The target is ATP phosphoribosyltransferase from Pseudomonadota, possibly a single domain of the enzyme: MLARRIQSVQQAQERKYIVFHAPKSALERIAQKLPGAESPTILPLPGSSDKVAVHVVSSERVFWNTLETIQELGASSILVLPIEKMLE

The starting binder is a nanobody of 122 residues: QVQLQESGGGLVQAGGSLRLSCAASGRTSSNLIMGWFRQAPGKEREFVAAVRWSVGITYNADSVKGRFTISRDNAKNTVSLQMNSLKPEDTAVYYCAARTGLRVNPDKYDYWGQGTQVTVSS

This is the structural model for those sequences.
């Protein structure tokens, strides 16, 4: 019981919720730099015909160089949020 | 679970056209990626085309770019593959596939149809 609770907390601390805007034309290139990205939500952005909003759960640690790489590929408004609780 | 059923395969002469259709049923997600793969005898299965369901963004393999067009019909829960300027090397079993991940190619797909044969004669 205790070991399982510690493991759950450790997993939540490692996983992040990543939110960003991406040009439609760059989305697959950006996705290739996020191999641990799961459970995506992809939405049109009102007032923009060429961009979408992307939300993913990262199953891996998110490093600053990964964020810089996707920014160079066209991602913008990048947020990395802790996940307090997650039910699948 | 998503169930996929292909239709529209057949025999066609080089230079001709075919339209494949894939009906999706069961529980579907607005973030589904649906696409087409193909496998020729003795070759590895290869990506052909995909569409991101929620936003309509499409992708084509370089080998079919300009010749094949993937489209979706939200009302009918179908995706279609319009295949023009067909060549003998397009001969394969074509599979409809679907997944919920972020990448469209070369990623793992979760749901597969039974396949439909396309044969292009010279």

The target site has a helical edge bearing Lys24, Leu27, Glu28, Ala31 and Gln32. Next to it lie a loop with Leu34, Pro35, Ala37, Ser39 and Pro40, and strands with Phe20, Ile42, Val52, Val54 and Val56. The binder approaches with all three complementarity-determining regions (CDRs): CDR1 meets the loop, CDR2 spans helix and strands, and CDR3 reaches all three elements. Residues are numbered sequentially along each chain, not by an antibody scheme.

All structures and binding changes here come from a model's assessment of each interface, not from measurement. Each variant is compared with its parent, the best design up to that point.

## Variant 1: three CDR3 positions

For p.Gly101Leu + p.Arg103Pro + p.Val104Phe, the predicted verdict is strongly detrimental. In the parent, Gly101 grazes target Pro40, Arg103 rests against target Ala31 and Gln32, and Val104 contacts target Glu28 while hydrogen bonding to it through the backbone. The variant cannot be placed reliably on the target. Replacing glycine and introducing proline both restrict the backbone, so CDR3 may lose its fitting shape. The parent is retained.

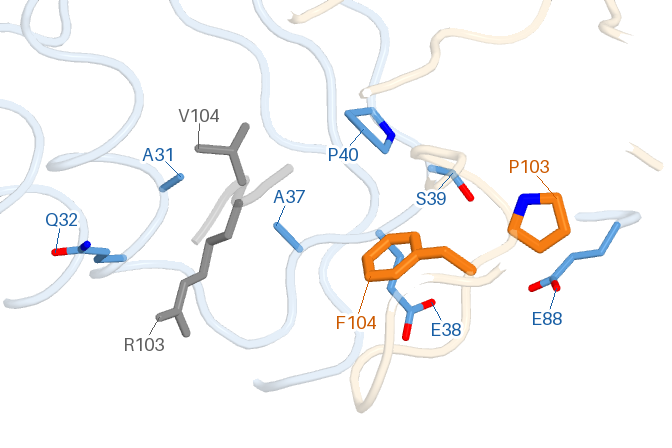
Binder p.Arg103Pro and p.Val104Phe, laid onto the parent's pose near target Ala31, Gln32 and Pro40, with old side chains gray, new ones orange and target residues blue. Throughout, dashed lines are the polar contacts of just the one model drawn; the description keeps to bonds found in a majority of the models.

## Variant 2: positions 57, 100 and 102

Predicted affinity for p.Ile57Glu + p.Thr100Val + p.Leu102Lys falls sharply. The parent's Ile57 lies against target Lys24, and Thr100 has no lasting partner. Leu102 sits among target Ala31, Ala37, Pro40 and Val56, all nonpolar. Burying a lysine charge there would be costly, which may explain why no dependable binding arrangement emerges, though the other changes could contribute.

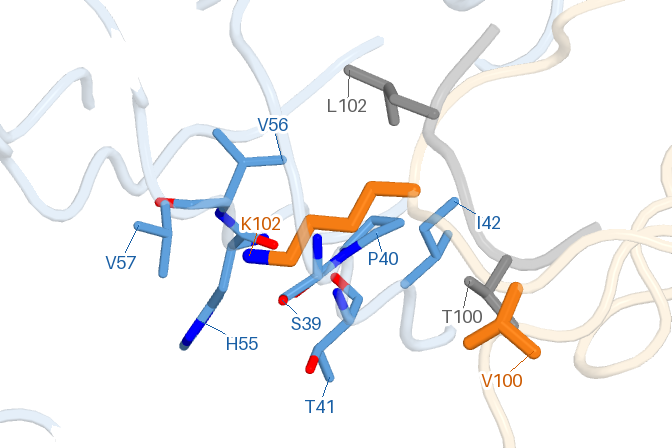
Binder p.Thr100Val and p.Leu102Lys, overlaid on the parent's pose near target Pro40, Ile42 and Val56.

## Variant 3: positions 31 and 104

Following p.Asn31Met + p.Val104Arg, the modelled complex is much less stable. The parent's Asn31 touches target Pro40 and hydrogen bonds to its backbone, a bond that a methionine side chain is ill suited to make. Arginine might seem a natural partner for target Glu28, but it is far longer than the valine it replaces. Its position remains unknown, because the model finds no convincing complex.

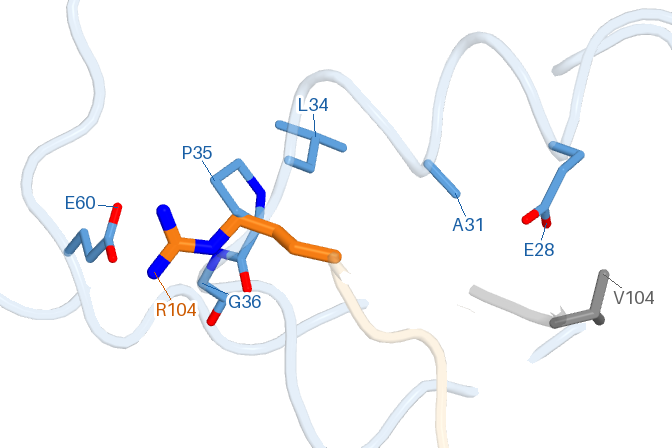
Binder p.Val104Arg, overlaid on the parent's pose near target Glu28, Ala31 and Leu34.

## Variant 4: positions 52 and 100

In a word, the prediction for p.Arg52Gln + p.Thr100Gln is worse, and by a wide margin. Binder Arg52 does two jobs in the parent: it lies against target Leu27 and Ile42, and it forms a salt bridge with target Glu28. Glutamine is shorter and uncharged. Loss of the bridge is a plausible reason why the docking becomes uncertain, although the change at 100 is not tested separately.

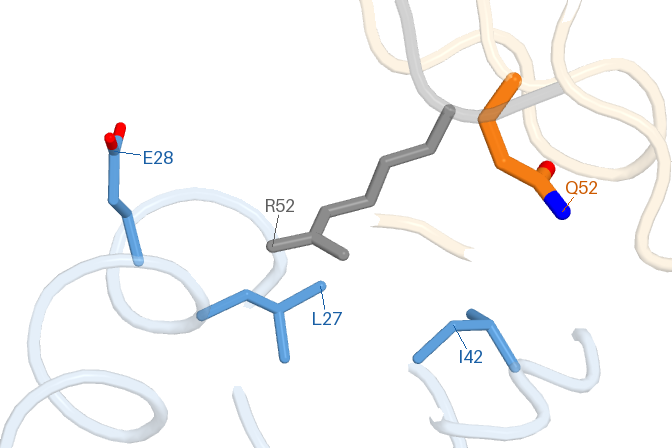
Binder p.Arg52Gln beside target Leu27, Glu28 and Ile42.

## Variant 5: positions 52, 100 and 103

Compared with the parent, p.Arg52Trp + p.Thr100Pro + p.Arg103Gly shows a large loss of predicted affinity. Tryptophan offers nonpolar surface but no charge for target Glu28. Glycine removes the side chain that covers target Ala31 and Gln32, while proline constrains the start of CDR3. Any of these could account for the lack of a well-defined complex.

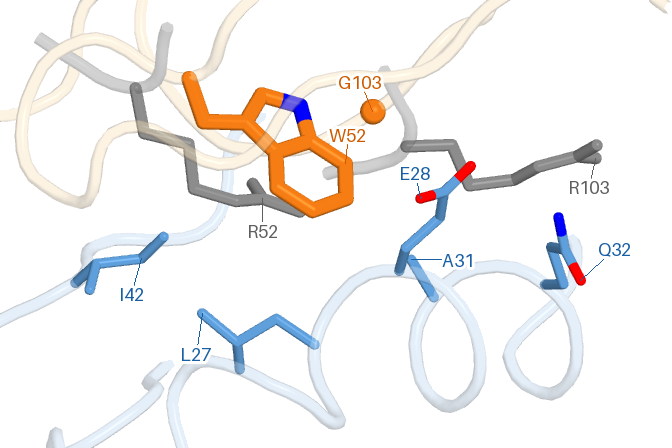
Binder p.Arg52Trp and p.Arg103Gly with target Leu27, Glu28, Ala31, Gln32 and Ile42.

## Variant 6: positions 100 and 104

The computed verdict on p.Thr100Asp + p.Val104Glu is heavily detrimental. Both changes add negative charge to CDR3, and the second puts it where the parent's valine touches target Glu28. Repulsion between carboxylates is a reasonable inference, but the model gives no trustworthy structure in which to check it.

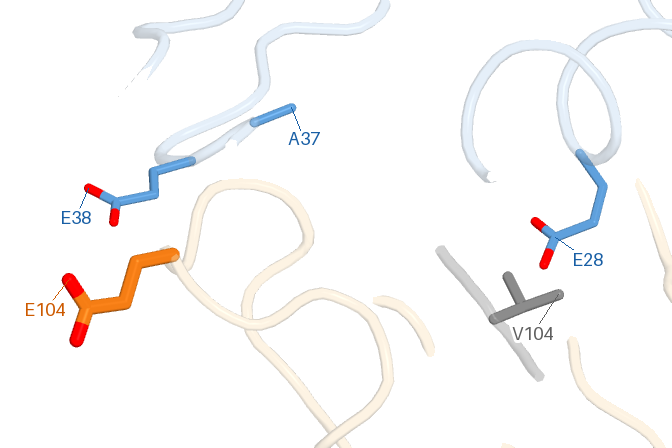
Binder p.Val104Glu, overlaid on the parent's pose near target Glu28, Ala37 and Glu38.

## Variant 7: two CDR2 positions

Predicted affinity for p.Ser54Phe + p.Tyr59Ile drops steeply. The parent's Ser54 hydrogen bonds to the backbone of target Ile42, whereas Phe54 only brushes target Ile42 and Pro44. Tyr59 lies against target Glu28, which the shorter Ile59 scarcely reaches. Elsewhere, binder Arg52 loses contact with target Ile42, and binder Val55 with target Leu43. The pattern suggests a general loosening of CDR2.

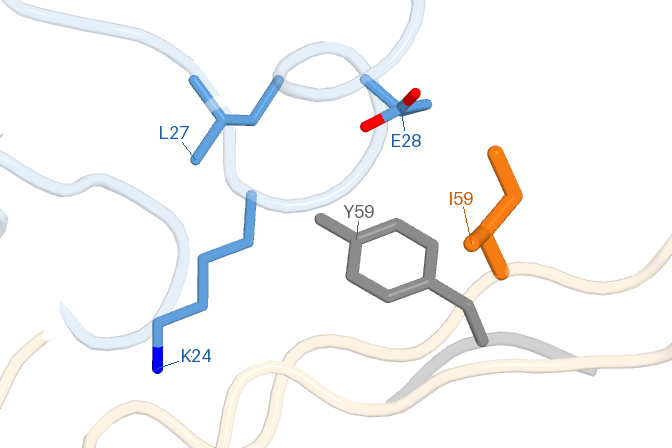
Binder p.Tyr59Ile beside target Lys24, Leu27 and Glu28.

## Variant 8: positions 55 and 103

With p.Val55Glu + p.Arg103Tyr, the complex is predicted to be far less stable. Binder Val55 occupies a hydrophobic patch formed by target Ile42, Leu43, Pro44 and Val52, where a carboxylate would probably shed water without gaining a partner. Tyrosine also puts a rigid ring in place of the flexible arginine beside target Ala31 and Gln32. The binder's placement becomes too uncertain to separate these effects.

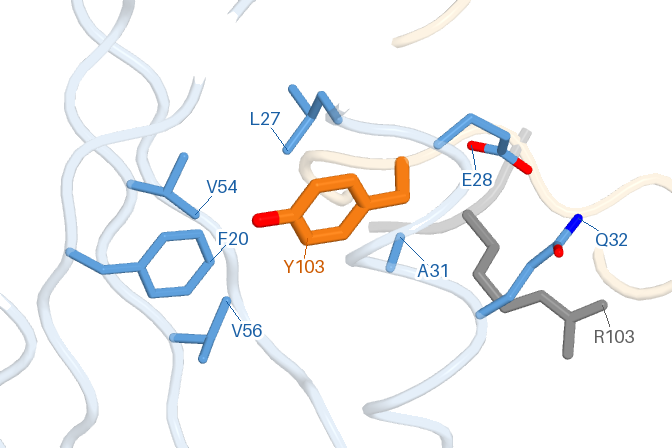
Binder p.Arg103Tyr, overlaid on the parent's pose near target Leu27, Glu28, Ala31 and Gln32.

## Variant 9: positions 52, 57 and 104

The prediction for p.Arg52Phe + p.Ile57His + p.Val104Ile comes down to two words: much worse. Phenylalanine cannot keep the salt bridge to target Glu28, and histidine changes the shape and polarity of the surface facing target Lys24. Isoleucine merely adds a carbon at 104. With no credible complex to inspect, the loss cannot be assigned, and a mild change may simply share the fate of its companions.

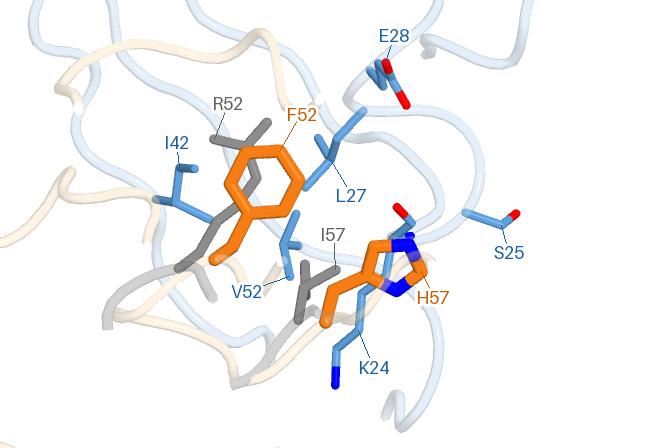
Binder p.Arg52Phe and p.Ile57His with target Lys24, Leu27, Glu28 and Ile42.

## Variant 10: positions 31, 57 and 59

Relative to the parent, p.Asn31Lys + p.Ile57Phe + p.Tyr59Phe loses much of its predicted affinity. Lysine brings a long, charged chain to the contact with target Pro40. Phe57 adds bulk beside target Lys24, and Phe59 lacks the hydroxyl of the tyrosine that adjoins target Glu28. The model settles on no reliable orientation, leaving the cause open.

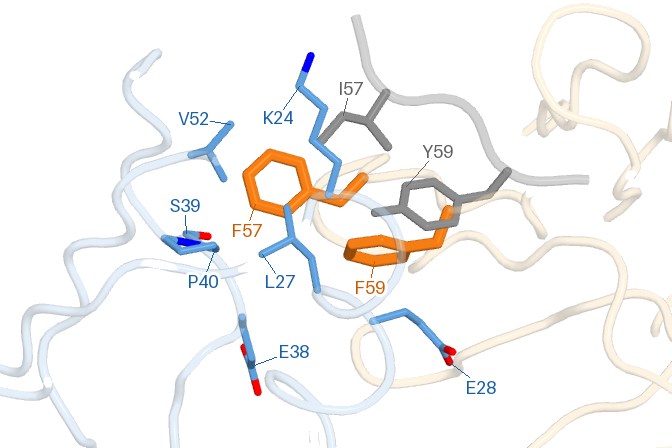
Binder p.Ile57Phe and p.Tyr59Phe with target Lys24, Leu27 and Glu28.

## Variant 11: positions 31 and 55

For p.Asn31Ser + p.Val55Leu, the predicted verdict is inconsequential. Ser31 still touches target Pro40 but gives up the hydrogen bond to its backbone. Leu55 keeps target Ile42, Leu43 and Pro44 while losing target Val52. Unless the changes offset each other, neither lost contact seems essential, and a small polar residue at 31 and an aliphatic one at 55 suffice. The starting design remains the parent.

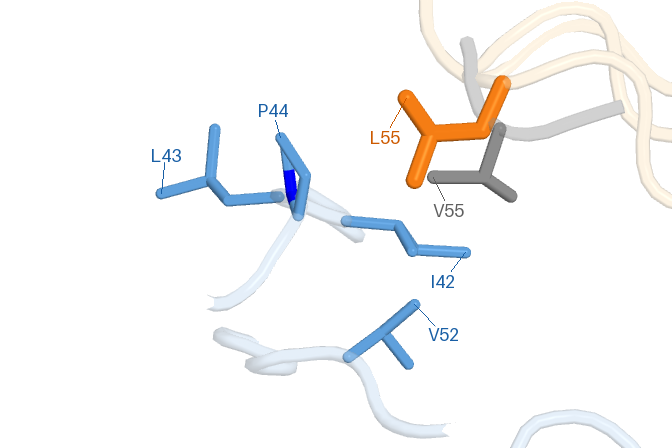
Binder p.Val55Leu against target Ile42, Leu43, Pro44 and Val52.

## Variant 12: positions 31 and 103

Expected affinity for p.Asn31Gln + p.Arg103Trp goes down greatly. Glutamine keeps the amide that asparagine presents to target Pro40 but moves it one carbon farther out. Tryptophan is much broader than the arginine lying along target Ala31 and Gln32. Poor fit at either place could explain why the model cannot dock this variant with confidence.

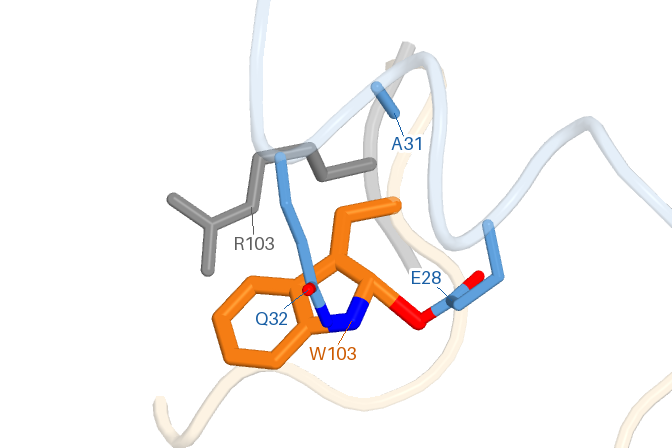
Binder p.Arg103Trp beside target Glu28, Ala31 and Gln32.

## Variant 13: positions 31 and 52

After p.Asn31Asp + p.Arg52His, the modelled complex is far less stable, and its geometry is unresolved. Aspartate retains the size of asparagine next to target Pro40 while adding a charge. Histidine is shorter than arginine and mostly neutral, making it a poor substitute in the bridge to target Glu28. Every replacement of binder Arg52 so far accompanies a large loss, which implicates that residue, though it never changes alone.

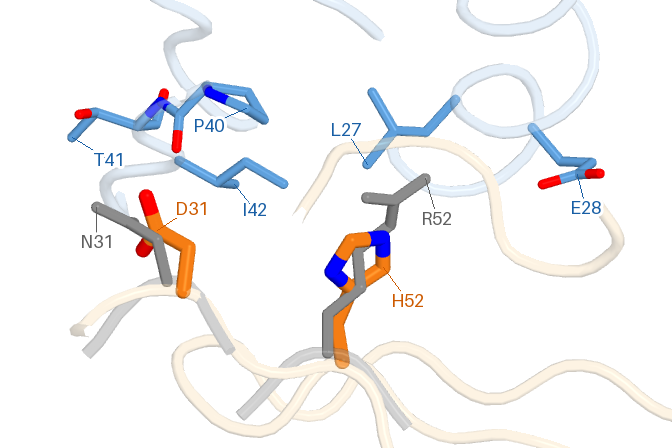
Binder p.Asn31Asp and p.Arg52His with target Leu27, Glu28, Pro40 and Ile42.

## Variant 14: positions 28 and 102

One word sums up the prediction for p.Thr28Ile + p.Leu102Phe: better. Binder position 28 has no persistent target contact before or after. Phe102 keeps the leucine's partners, target Ala31, Ala37, Pro40 and Val56, and extends to target Phe20, Leu27, Ile42 and Val54. The ring appears to fill the hydrophobic pocket between helix, loop and strands more completely, making it the likelier source of the gain.

The improvement comes although binder Asn31 and Ser54 lose their hydrogen bonds to the target backbone and binder Val55 loses target Leu43. This variant becomes the parent.

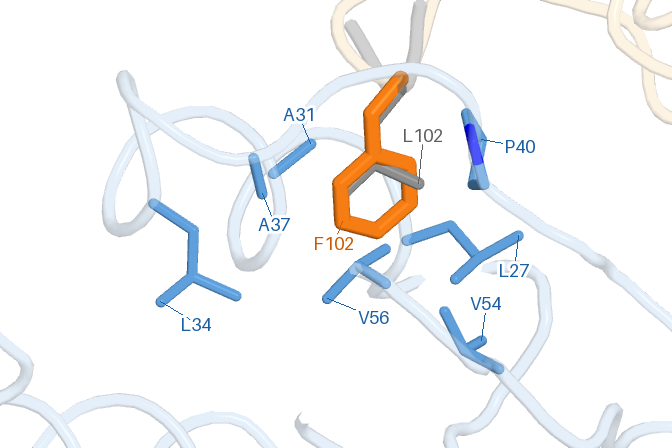
Binder p.Leu102Phe among target Leu27, Ala31, Leu34, Ala37, Pro40, Val54 and Val56.

## Variant 15: positions 104 to 106

Against the new parent, p.Val104Ile + p.Asn105Val + p.Pro106Asn shows a gain in predicted affinity. Ile104 preserves the valine's contact and backbone hydrogen bond with target Glu28. Val105 keeps the bonds that the backbone of Asn105 makes to target Glu28 and Gln32, and adds packing against Glu28. Neither residue at 106 holds a steady contact here, and binder Phe102 loses target Phe20.

Backbone bonds can survive side-chain replacement, so the gain may come from a snugger fit around the glutamate or from the freedom that removing proline gives the loop. The result also shows that Ile104, present in variant 9, can be accommodated. All three changes are carried forward.

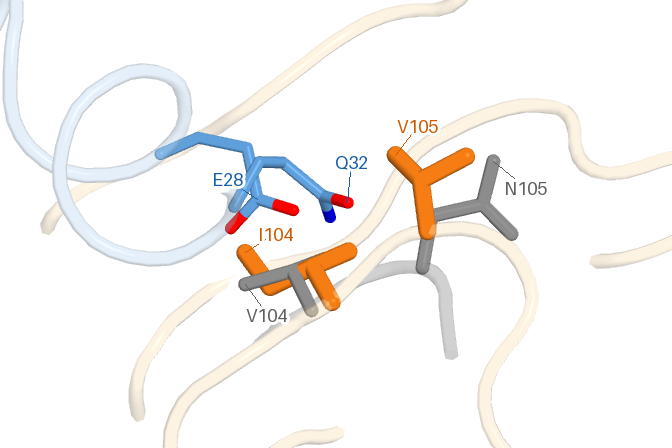
Binder p.Val104Ile and p.Asn105Val beside target Glu28 and Gln32.

## Variant 16: positions 101 and 102

The model's verdict on p.Gly101Asp + p.Phe102Tyr is severely detrimental, and it yields no secure placement. The parent's Gly101 skims target Glu38 and Pro40, so aspartate adds both bulk and a like charge near the glutamate. Tyrosine pushes a hydroxyl into the nonpolar pocket lined by target Leu27, Val54 and Val56, among others. Either could be responsible, and the parent stands.

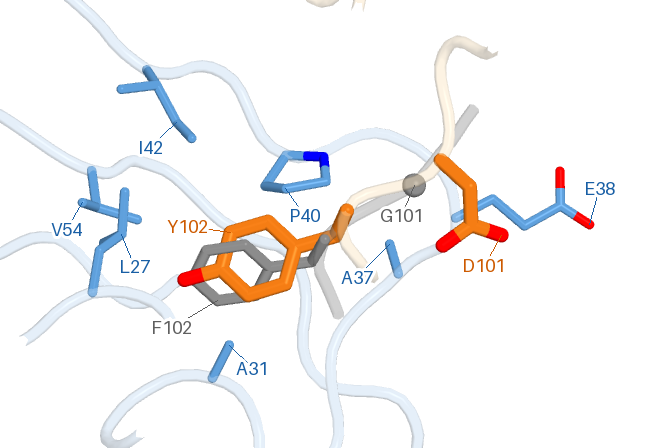
Binder p.Gly101Asp and p.Phe102Tyr with target Leu27, Glu38, Pro40 and Val54.

## Variant 17: positions 100 and 101

Predicted affinity for p.Thr100Val + p.Gly101Ala declines steeply. Both positions lose a faint contact with target Glu38, and Ala101 still grazes target Pro40. Meanwhile, binder Asn31 regains its hydrogen bond to the backbone of target Pro40, and binder Arg52 again meets target Ile42. These contacts do not explain so large a loss. The loop may depend on glycine's flexibility or threonine's hydroxyl, consistent with the losses in every other variant that alters either residue.

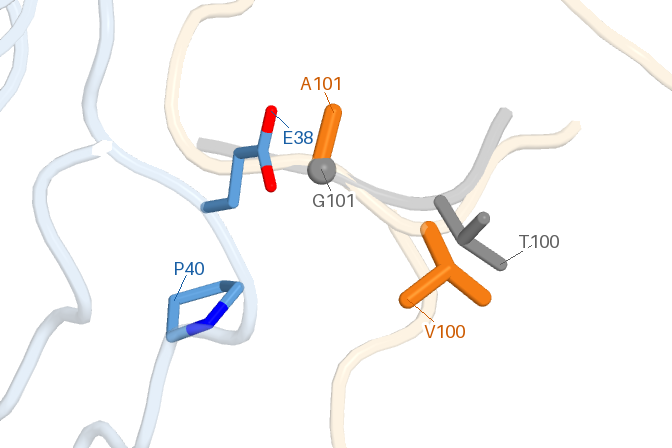
Binder p.Thr100Val and p.Gly101Ala near target Glu38 and Pro40.

## Variant 18: positions 31 and 108

Following p.Asn31Asp + p.Lys108Glu, the complex is predicted to be more stable. The parent's Asn31 only skims target Ser39 and Pro40, whereas Asp31 sits firmly against Pro40. Position 108 makes no steady contact as lysine or glutamate, although its charge reversal could act indirectly, so neither change can take sole credit. Aspartate at 31 is evidently acceptable in this parent, which adds to the suspicion that His52 drives the loss in variant 13. Both changes are kept.

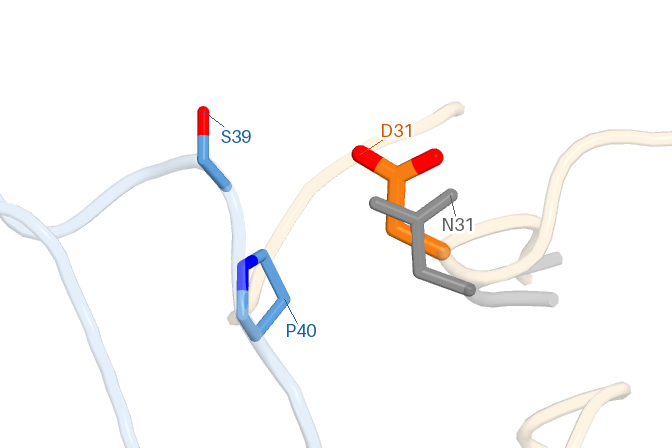
Binder p.Asn31Asp beside target Ser39 and Pro40.

## What the target wants

The best design is variant 18: QVQLQESGGGLVQAGGSLRLSCAASGRISSDLIMGWFRQAPGKEREFVAAVRWSVGITYNADSVKGRFTISRDNAKNTVSLQMNSLKPEDTAVYYCAARTGFRIVNDEYDYWGQGTQVTVSS

It carries p.Thr28Ile + p.Asn31Asp + p.Leu102Phe + p.Val104Ile + p.Asn105Val + p.Pro106Asn + p.Lys108Glu. Its interface is modelled with confidence, and its predicted binding is far better than that of the starting design. In this complex, binder Asn106 hydrogen bonds to target Gln32, and binder Arg103 also reaches target Pro35.

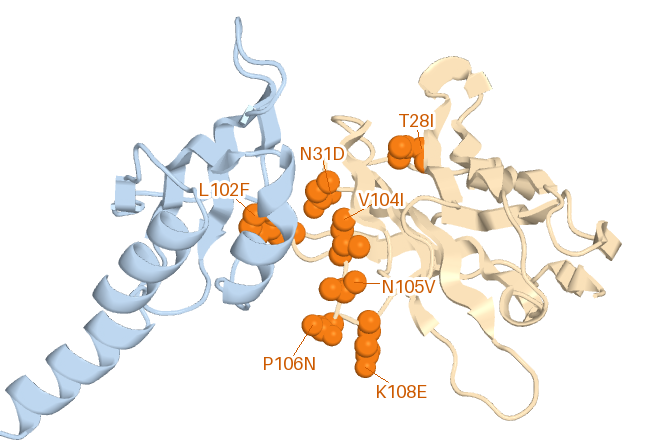
The whole final complex, with the target pale blue, the binder pale orange and side chains that differ from the start as orange spheres.

The predictions favor an interface built around the target's hydrophobic pocket and its Glu28. The pocket, lined by target Leu27, Ala31, Ala37, Pro40, Val54 and Val56, suits a large nonpolar side chain at binder 102, with phenylalanine the best tried. Target Glu28 is best served by a salt bridge from binder Arg52, contact from Tyr59, and branched aliphatic residues at 104 and 105, whose backbone supplies hydrogen bonds.

Around this core, the favored binder keeps Arg103 along target Ala31 and Gln32, Ile57 against target Lys24, valine or leucine at 55 against target Ile42, and a short polar or acidic residue at 31 against target Pro40. Since no change is tested alone, the cautions are inferences. The predictions argue against replacing binder Arg52, Arg103, Thr100 or Gly101, against charged or polar groups at 55 and 102, against long side chains at 31, and against aromatic or charged residues at 104.